# Designing a nanobody against a mycobacterial N-acetyltransferase

A tryptophan, with its broad aromatic face and a ring nitrogen able to donate a hydrogen bond, stands out at this site on an N-acetyltransferase from Mycobacteroides abscessus. It sits on a helix, near hydrophobic side chains and loops bearing charged residues. The binder is a nanobody (VHH) of 116 residues. All structures and binding outcomes here come from computation, and none has been measured.

The target sequence, which may be one domain of the protein: MESLTDDHVLDGFTCGDDAMDQWLHGTARRANRSGSAAVTVCTHPVEGVVGFFALASHEVRGVDITNSDRAGLRIVPATLLARMGLSTHLRGDGLGAELLVEALRYAVVASGAVGSRLLVVDAKNEALAEWYQRMDFKRSKSDTLRLYMTMSTARGAVDTLAELAGPGA

The starting nanobody: EVQLVESGGGLVQAGGSLGLSCSASGLILLLGLSGWYRQAPGKQREFVARISFTGSTKYADTVKGRFTISRDNAKNTVYLQMNSLKPEDTAVYYCSSEDPFLERYWGQGTLVTVSS

Backbone model:
């Protein structure tokens, strides 16, 4: 896993979603350079870039979430997993789960340096939103394809998974 | 290659108990939406139980209170403890996980037979 650079070759990458592919090919470097998102890529020695995710700072309106989760704040600081893509060639090989782990780890580590109460994900469609909901994410009231959980819950889950991957994973 | 492997199936009398386990290589079992499905002869495969990466559980109404799903992260293994078994619980039990790209993985299944 490494930060996106101008040297990465993106031309052959497709995740099977045209909007996501166009964002990666046309916008991701600019977002990364400007600091509007931090883009991380997964590289394969032969295939080049095979996966990516984008994290950004985010704010959630307290009225869009439950009272207990907003903790009395009108504007709740958050980290957004804005985008995540995996090469269609690698679907079914278990790499999708590993990519999500890495995205969650990055978000949790960042929350230790910059206050972030919520982890927020954008689901591209209802099927993925339902998947996140079954994983204990809650839907935002203003946009049901945007889901959240507290960073404390996310940290606990990531720390538990780190026990299997071992130190330094 | 990612493989899900079930074990623990067998023959048991009604009212008895049986523990199933599912193991995998890699993180798919722990990060994906992991669970158990079953298929009786001539029936469609049906949901039994699932566990999320945060440890939250969900059960089918037909097994609630009798079955318990759990996970041992150190062993990369998901378990299904089945108590108070009934003949209608007879089925091939499949371990399954669904990843964040909605790819679903299945094991080969383990047969559970509950005799009356």

Numbering runs sequentially along each chain, without an antibody scheme. Each candidate carries one or more binder substitutions and is compared with the working design, the leader at that point.

1. Q: What does p.Ser56Thr do in CDR2?

A: The candidate is about level by the score, so the starting nanobody remains the working design. Binder Ser56 hydrogen-bonds to Asp136 in a target loop. Threonine keeps that bond and also rests against the aspartate. Both side chains offer a hydroxyl, and the extra methyl group seems to add little.

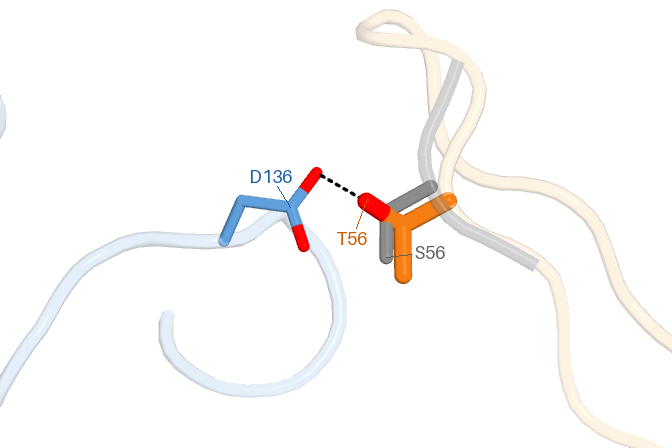
Binder p.Ser56Thr beside target Asp136, with the old side chain in gray, the new one in orange and the target in blue. Only one of the repeated predictions is pictured each time, with dashes for its possible hydrogen bonds; the text counts only contacts that most of the models share.

2. Q: How does p.Leu33Ile in CDR1 fare together with p.Thr54Val in CDR2?

A: The score is essentially unchanged, and neither is kept. Binder Ile33 retains leucine's contacts with target Arg134 and Met135 and adds Trp131. Binder Val54, lacking threonine's hydroxyl, trades a hydrogen bond to target Asp136 for contact with Asp136 and Ala157. Binder Ser52 also loses its bond to Asp136, and binder Phe53 leaves target Met149. New packing may offset the lost bonds.

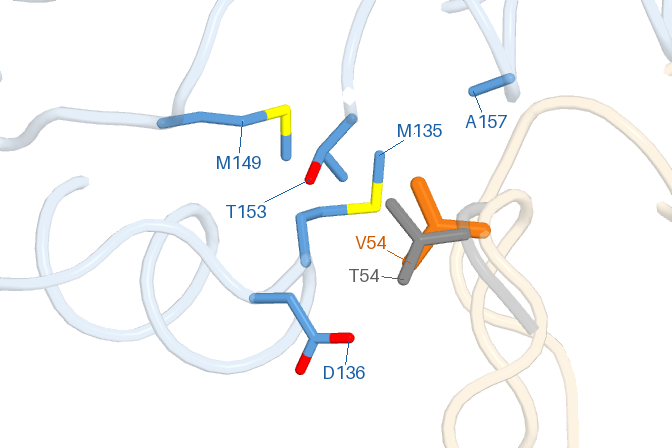
Binder p.Thr54Val with target Met135, Asp136, Met149, Thr153 and Ala157.

3. Q: What follows from p.Glu103Asp in CDR3?

A: This candidate is superior by the score and becomes the working design. Binder Glu103 merely lies against target Arg91. Aspartate, shorter by a methylene, forms a salt bridge with that arginine and meets target Gly92, hydrogen-bonding to its backbone. Binder Phe101 also gains a backbone hydrogen bond to Arg91. The charge is the same, so the benefit probably comes from placing it better against this loop.

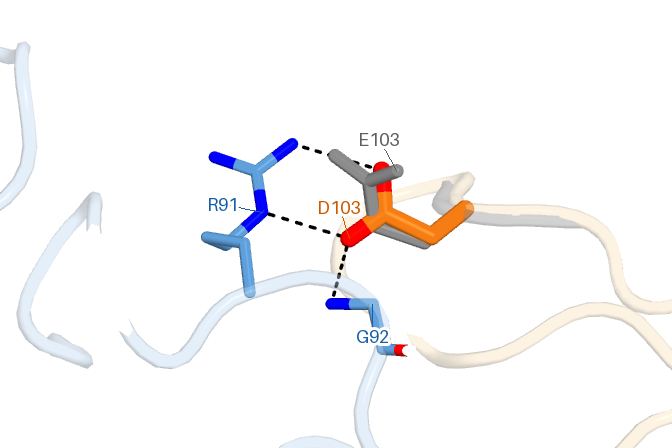
Binder p.Glu103Asp with target Arg91 and Gly92.

4. Q: And p.Gly32Ser in CDR1?

A: Serine is superior by the score and is carried forward. Binder Gly32 only grazes target Ala97 and Met135, and Ser32 is similarly slight in its contacts, now including Trp131. More happens nearby: binder Ile28 gains target Glu98, binder Leu31 swaps target Ala97 for Leu104, and binder Leu27 and Leu30 release target Ala165 and Leu164, respectively. Serine is less flexible than glycine and may work by reshaping CDR1.

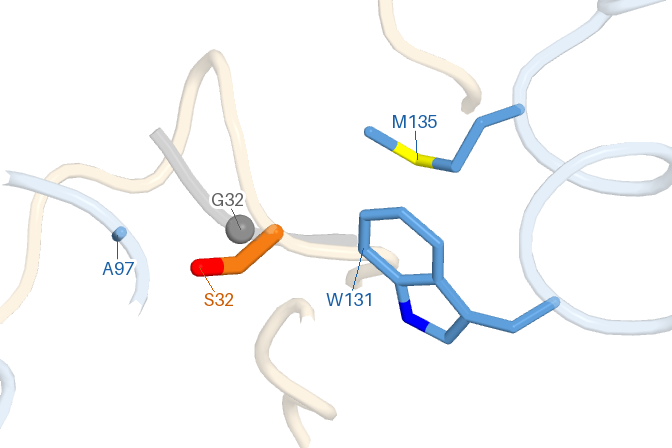
Binder p.Gly32Ser with target Ala97, Trp131 and Met135.

5. Q: What happens with p.Leu27Phe in CDR1 and p.Phe101Met in CDR3?

A: The pair is inferior by the score and is set aside. Binder Phe27 settles against target Gly94, which leucine only brushes. Binder Met101 keeps phenylalanine's contacts with target Met84, Leu86, Arg91 and Gly96, plus the backbone bond to Arg91, but loses Gly85 and Leu99. Elsewhere, binder Ile28 leaves target Glu98 and binder Asn73 reaches target Leu164. Either substitution could be responsible for the decline.

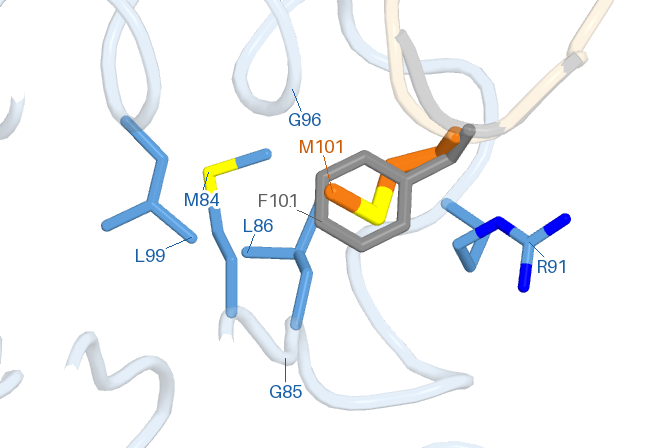
Binder p.Phe101Met with target Met84, Gly85, Leu86, Arg91, Gly96 and Leu99.

6. Q: What about p.Phe53Leu in CDR2 with p.Phe101Met in CDR3?

A: By the score this combination is superior, and both substitutions enter the working design. Binder Phe53 sits against target Met135, Met149 and Ala157, whereas the smaller leucine only skims them and Asp136. Binder Thr54 gains a backbone hydrogen bond to Asp136, perhaps because CDR2 can settle differently. Met101 makes the same contacts as in candidate 5. The opposite outcomes show that the partner substitution matters, but methionine's own contribution remains unknown.

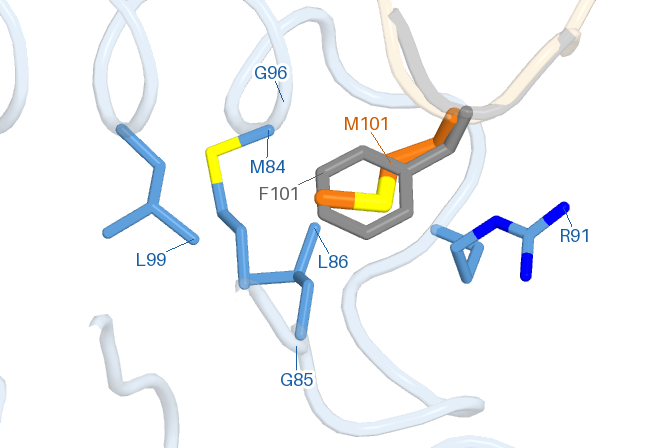
Binder p.Phe101Met with the target's Met84, Gly85, Leu86, Arg91, Gly96 and Leu99.

7. Q: How does p.Pro100Met fare in CDR3?

A: It is inferior by the score, so proline stays. Binder Pro100 nestles between target helices, against Gly96, Ala97, Leu100 and Trp131. Methionine gives up Ala97 and reaches target Met84, which binder Met101 then loses. The longer chain seems to compete with its neighbour, and it lacks the ring that restrains the backbone.

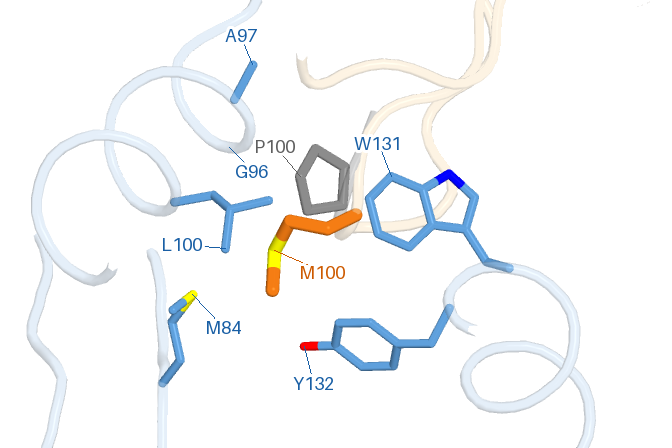
Binder p.Pro100Met with target Met84, Gly96, Ala97, Leu100 and Trp131.

8. Q: What comes of p.Leu33Tyr in CDR1 with p.Met101Arg in CDR3?

A: The candidate is far inferior by the score and is dropped. Binder Tyr33 keeps target Trp131 and Arg134 but loses Met135. Binder Arg101 retains target Leu86 and the backbone bond to Arg91, sheds Met84 and Gly96, and brings its positive charge close to Arg91. Repulsion in a largely hydrophobic spot is a plausible cause, although the tyrosine may contribute. CDR2 contacts also shift, with binder Ser56 losing its bond to target Asp136.

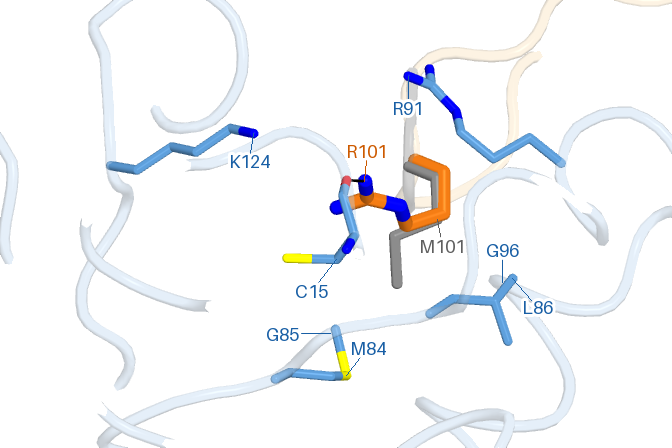
Binder p.Met101Arg with target residues including Met84, Leu86, Arg91 and Gly96.

9. Q: Where do p.Gly26His in CDR1 and p.Met101Gln in CDR3 lead?

A: They give a design that is far inferior by the score, and neither is retained. Binder Gly26 hardly meets the target, while histidine contacts target Gly94 and Glu98 and hydrogen-bonds to the latter. Other CDR1 contacts reshuffle. Binder Gln101 holds on to target Arg91 but loses Met84, Leu86 and Gly96. Glutamine is close to methionine in size, so its polarity may be the problem, though the pairing prevents a firm assignment.

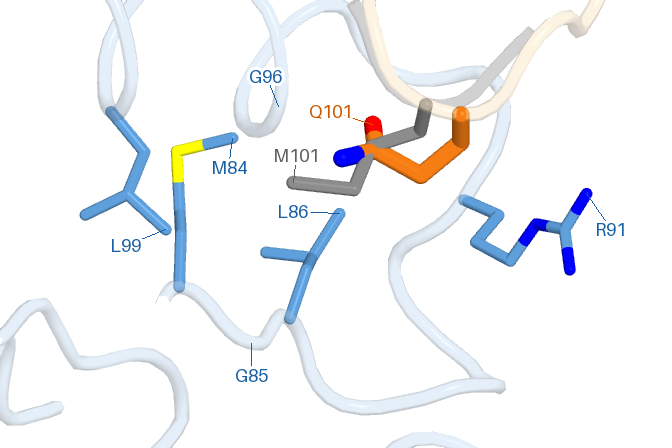
Binder p.Met101Gln with target Met84, Leu86, Arg91, Gly96 and Leu99.

10. Q: What is the effect of p.Leu53Asp in CDR2?

A: Aspartate is far inferior by the score, and leucine remains. The model cannot place this variant reliably, so its contacts are unknown. Binder Leu53 lies lightly against target Met135, Asp136, Met149 and Ala157. A carboxylate there would presumably face both nonpolar neighbours and another negative charge.

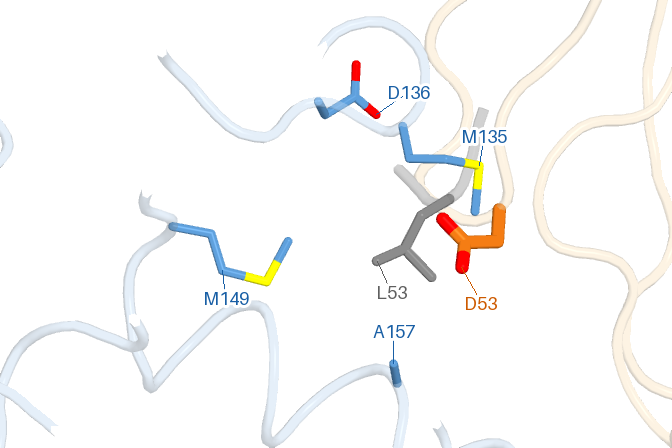
Binder p.Leu53Asp, laid onto the earlier design's pose, with target Met135, Asp136, Met149 and Ala157.

11. Q: How do p.Ser32Trp in CDR1 and p.Tyr105Val in CDR3 perform?

A: Together they are far inferior by the score, leaving the working design as it is. Binder Trp32 reaches well beyond serine, meeting target Leu100, Val101, Leu104, Trp131, Met135 and Leu161. However, binder Leu30 loses target Thr160 and Leu161, and binder Ile28 trades target Glu98 for Leu164. Binder Val105 lacks tyrosine's hydrogen bond to the target Gly94 backbone and only brushes Gly92. The new packing apparently cannot make up for a rearranged CDR1, the missing tyrosine, or both.

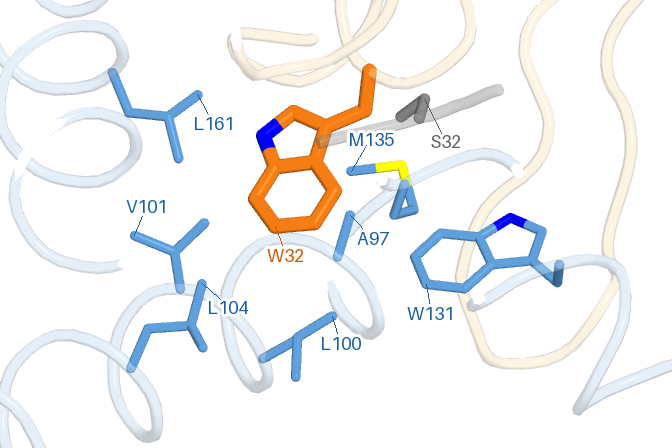
Binder p.Ser32Trp with target Ala97, Leu100, Val101, Leu104, Trp131, Met135 and Leu161.

12. Q: What about p.Ser32Tyr in CDR1 with p.Arg50Gln in CDR2?

A: The score marks this pair as far inferior, and it is discarded. Binder Tyr32 leans on target Ala97 alone, while binder Ile28 loses target Glu98. Binder Arg50 lies against target Arg134 despite their like charges, and glutamine removes that repulsion along with most of the contact. Bulk at position 32 may disturb CDR1, but neither substitution is tested separately.

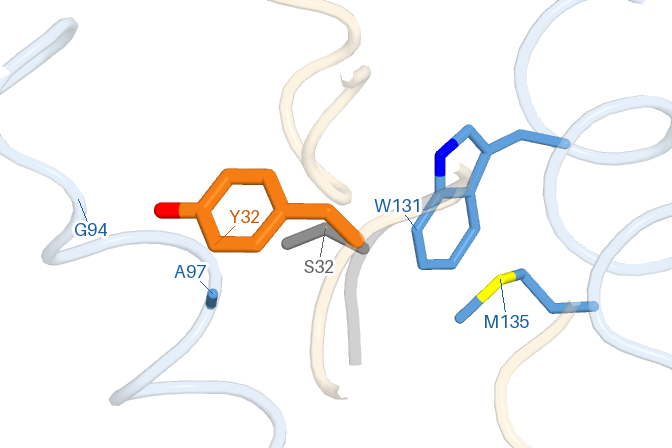
Binder p.Ser32Tyr with target Gly94, Ala97, Trp131 and Met135.

13. Q: What do p.Leu33Gly in CDR1 and p.Arg50Glu in CDR2 produce?

A: The result is inferior by the score and is not adopted. Binder Glu50 turns the like-charge pairing with target Arg134 into a salt bridge, and binder Glu98 forms one there too. But binder Gly33 gives up leucine's hold on target Trp131 and Arg134 and scarcely reaches Met135. Binder Ser56 also loses its bond to target Asp136. The lost hydrophobic cover may outweigh the better charge match.

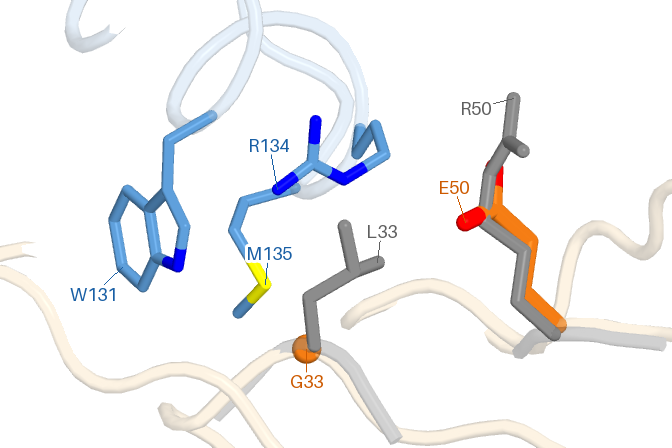
Binder p.Leu33Gly and p.Arg50Glu with target Trp131, Arg134 and Met135.

14. Q: How does p.Leu27Met in CDR1 do alongside p.Pro100Tyr in CDR3?

A: This candidate is far inferior by the score, so neither goes forward. Binder position 27 stays marginal, skimming target Gly94. Binder Tyr100 keeps target Trp131 and meets Met84, hydrogen-bonding to its backbone, but abandons Gly96, Ala97 and Leu100. Binder Met101 loses Met84, and binder Leu33 loses Trp131. The resemblance to candidate 7 suggests that larger residues fit poorly at position 100.

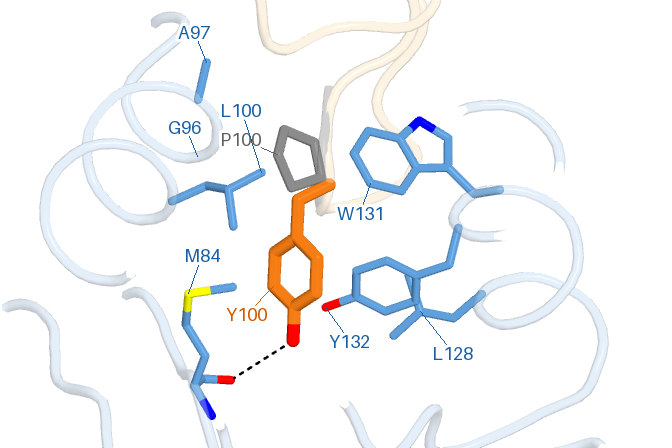
Binder p.Pro100Tyr with target residues including Met84, Gly96, Ala97, Leu100 and Trp131.

15. Q: What does p.Asp99Val do in CDR3?

A: Valine is far inferior by the score and is not kept. No dependable pose emerges for it. Binder Asp99 hydrogen-bonds to target Trp131 through its backbone, which valine could in principle also do, so the contacts do not explain the result. Aspartate may help shape the loop.

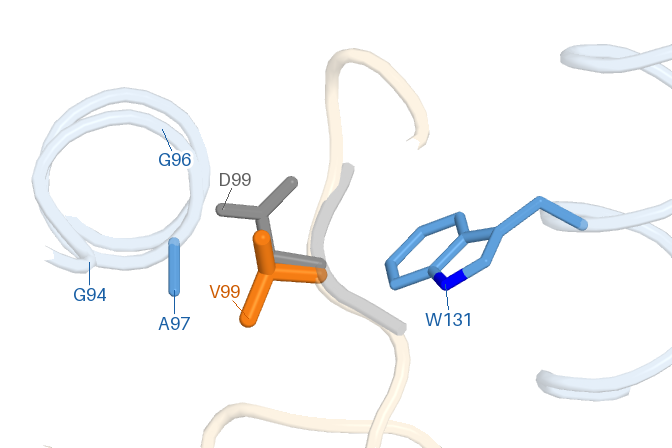
Binder p.Asp99Val with target Gly94, Gly96, Ala97 and Trp131.

16. Q: And p.Glu98Phe, also in CDR3?

A: By the score it is far inferior, and glutamate stays. Binder Phe98 preserves both the backbone bond and the packing with target Trp131, although binder Leu33 loses that tryptophan. These changes hardly account for so large a drop. Losing a negative charge near target Arg134 may matter, since Glu98 forms a salt bridge with it in the starting design, though not in the working design.

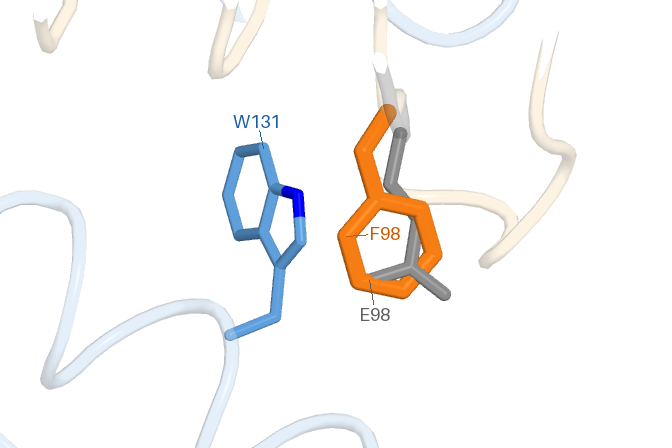
Binder p.Glu98Phe with target Trp131.

17. Q: What results from p.Tyr105Ser in CDR3?

A: Serine is inferior by the score, so tyrosine is retained. Binder Tyr105 rests on target Gly92 and hydrogen-bonds to the Gly94 backbone, while serine makes no lasting target contact. Binder Thr54 also loses its backbone bond to target Asp136. A hydroxyl alone seems insufficient without the ring's reach, which fits valine's loss of contact in candidate 11.

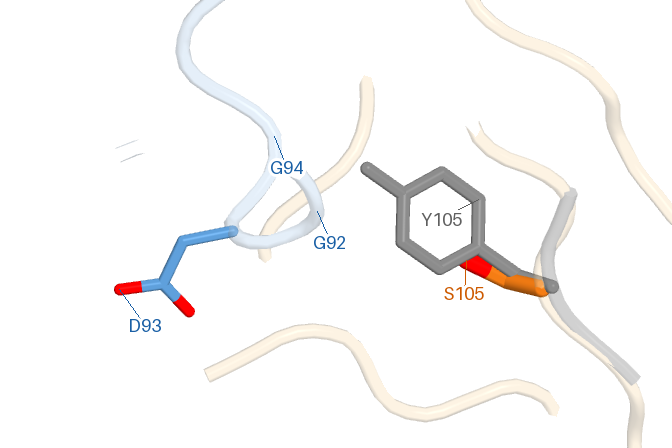
Binder p.Tyr105Ser with target Gly92, Asp93 and Gly94.

The best design overall is candidate 6, carrying p.Gly32Ser, p.Phe53Leu, p.Phe101Met and p.Glu103Asp. It is far superior to the start by the score, and its interface is predicted with confidence.

Its sequence: EVQLVESGGGLVQAGGSLGLSCSASGLILLLSLSGWYRQAPGKQREFVARISLTGSTKYADTVKGRFTISRDNAKNTVYLQMNSLKPEDTAVYYCSSEDPMLDRYWGQGTLVTVSS

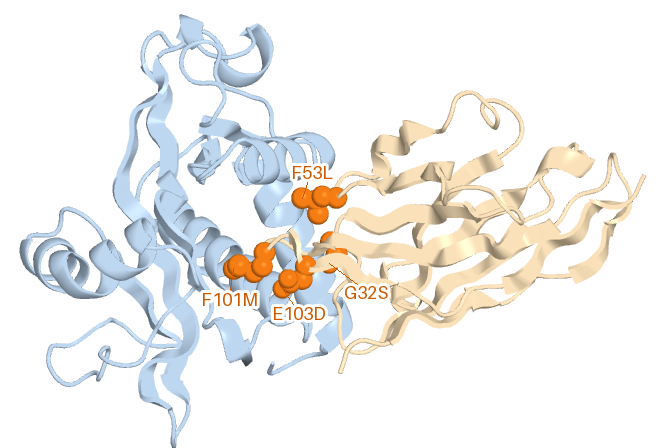
The whole final complex, with the target in pale blue, the binder in pale orange and side chains that differ from the start as orange spheres.

So what does this target want? Around target Trp131, the predictions favor keeping binder Glu98, Asp99 and a compact Pro100, with Leu102 and an aliphatic residue at position 33 alongside. Near target Met84 and Leu86, they favor a hydrophobic side chain at binder position 101, such as methionine or phenylalanine. The target loop from Arg91 to Gly94 suits the short acid of binder Asp103 and the long reach of binder Tyr105.

In CDR1, the modelled preference is a small serine at position 32, while binder Ile28, Leu30 and Leu31 cover the target helices. In CDR2, it is a nonpolar residue at position 53, with hydroxyls at 52, 54 and 56 bonding to target Asp136, though not all of those bonds appear essential.

The predictions disfavor an acid at binder position 53, valine at 99, phenylalanine at 98, a larger residue at 100 and a short one at 105. Less certainly, because the evidence comes from paired substitutions, they also disfavor aromatic bulk at 32, glycine at 33 and polar or positive side chains at 101.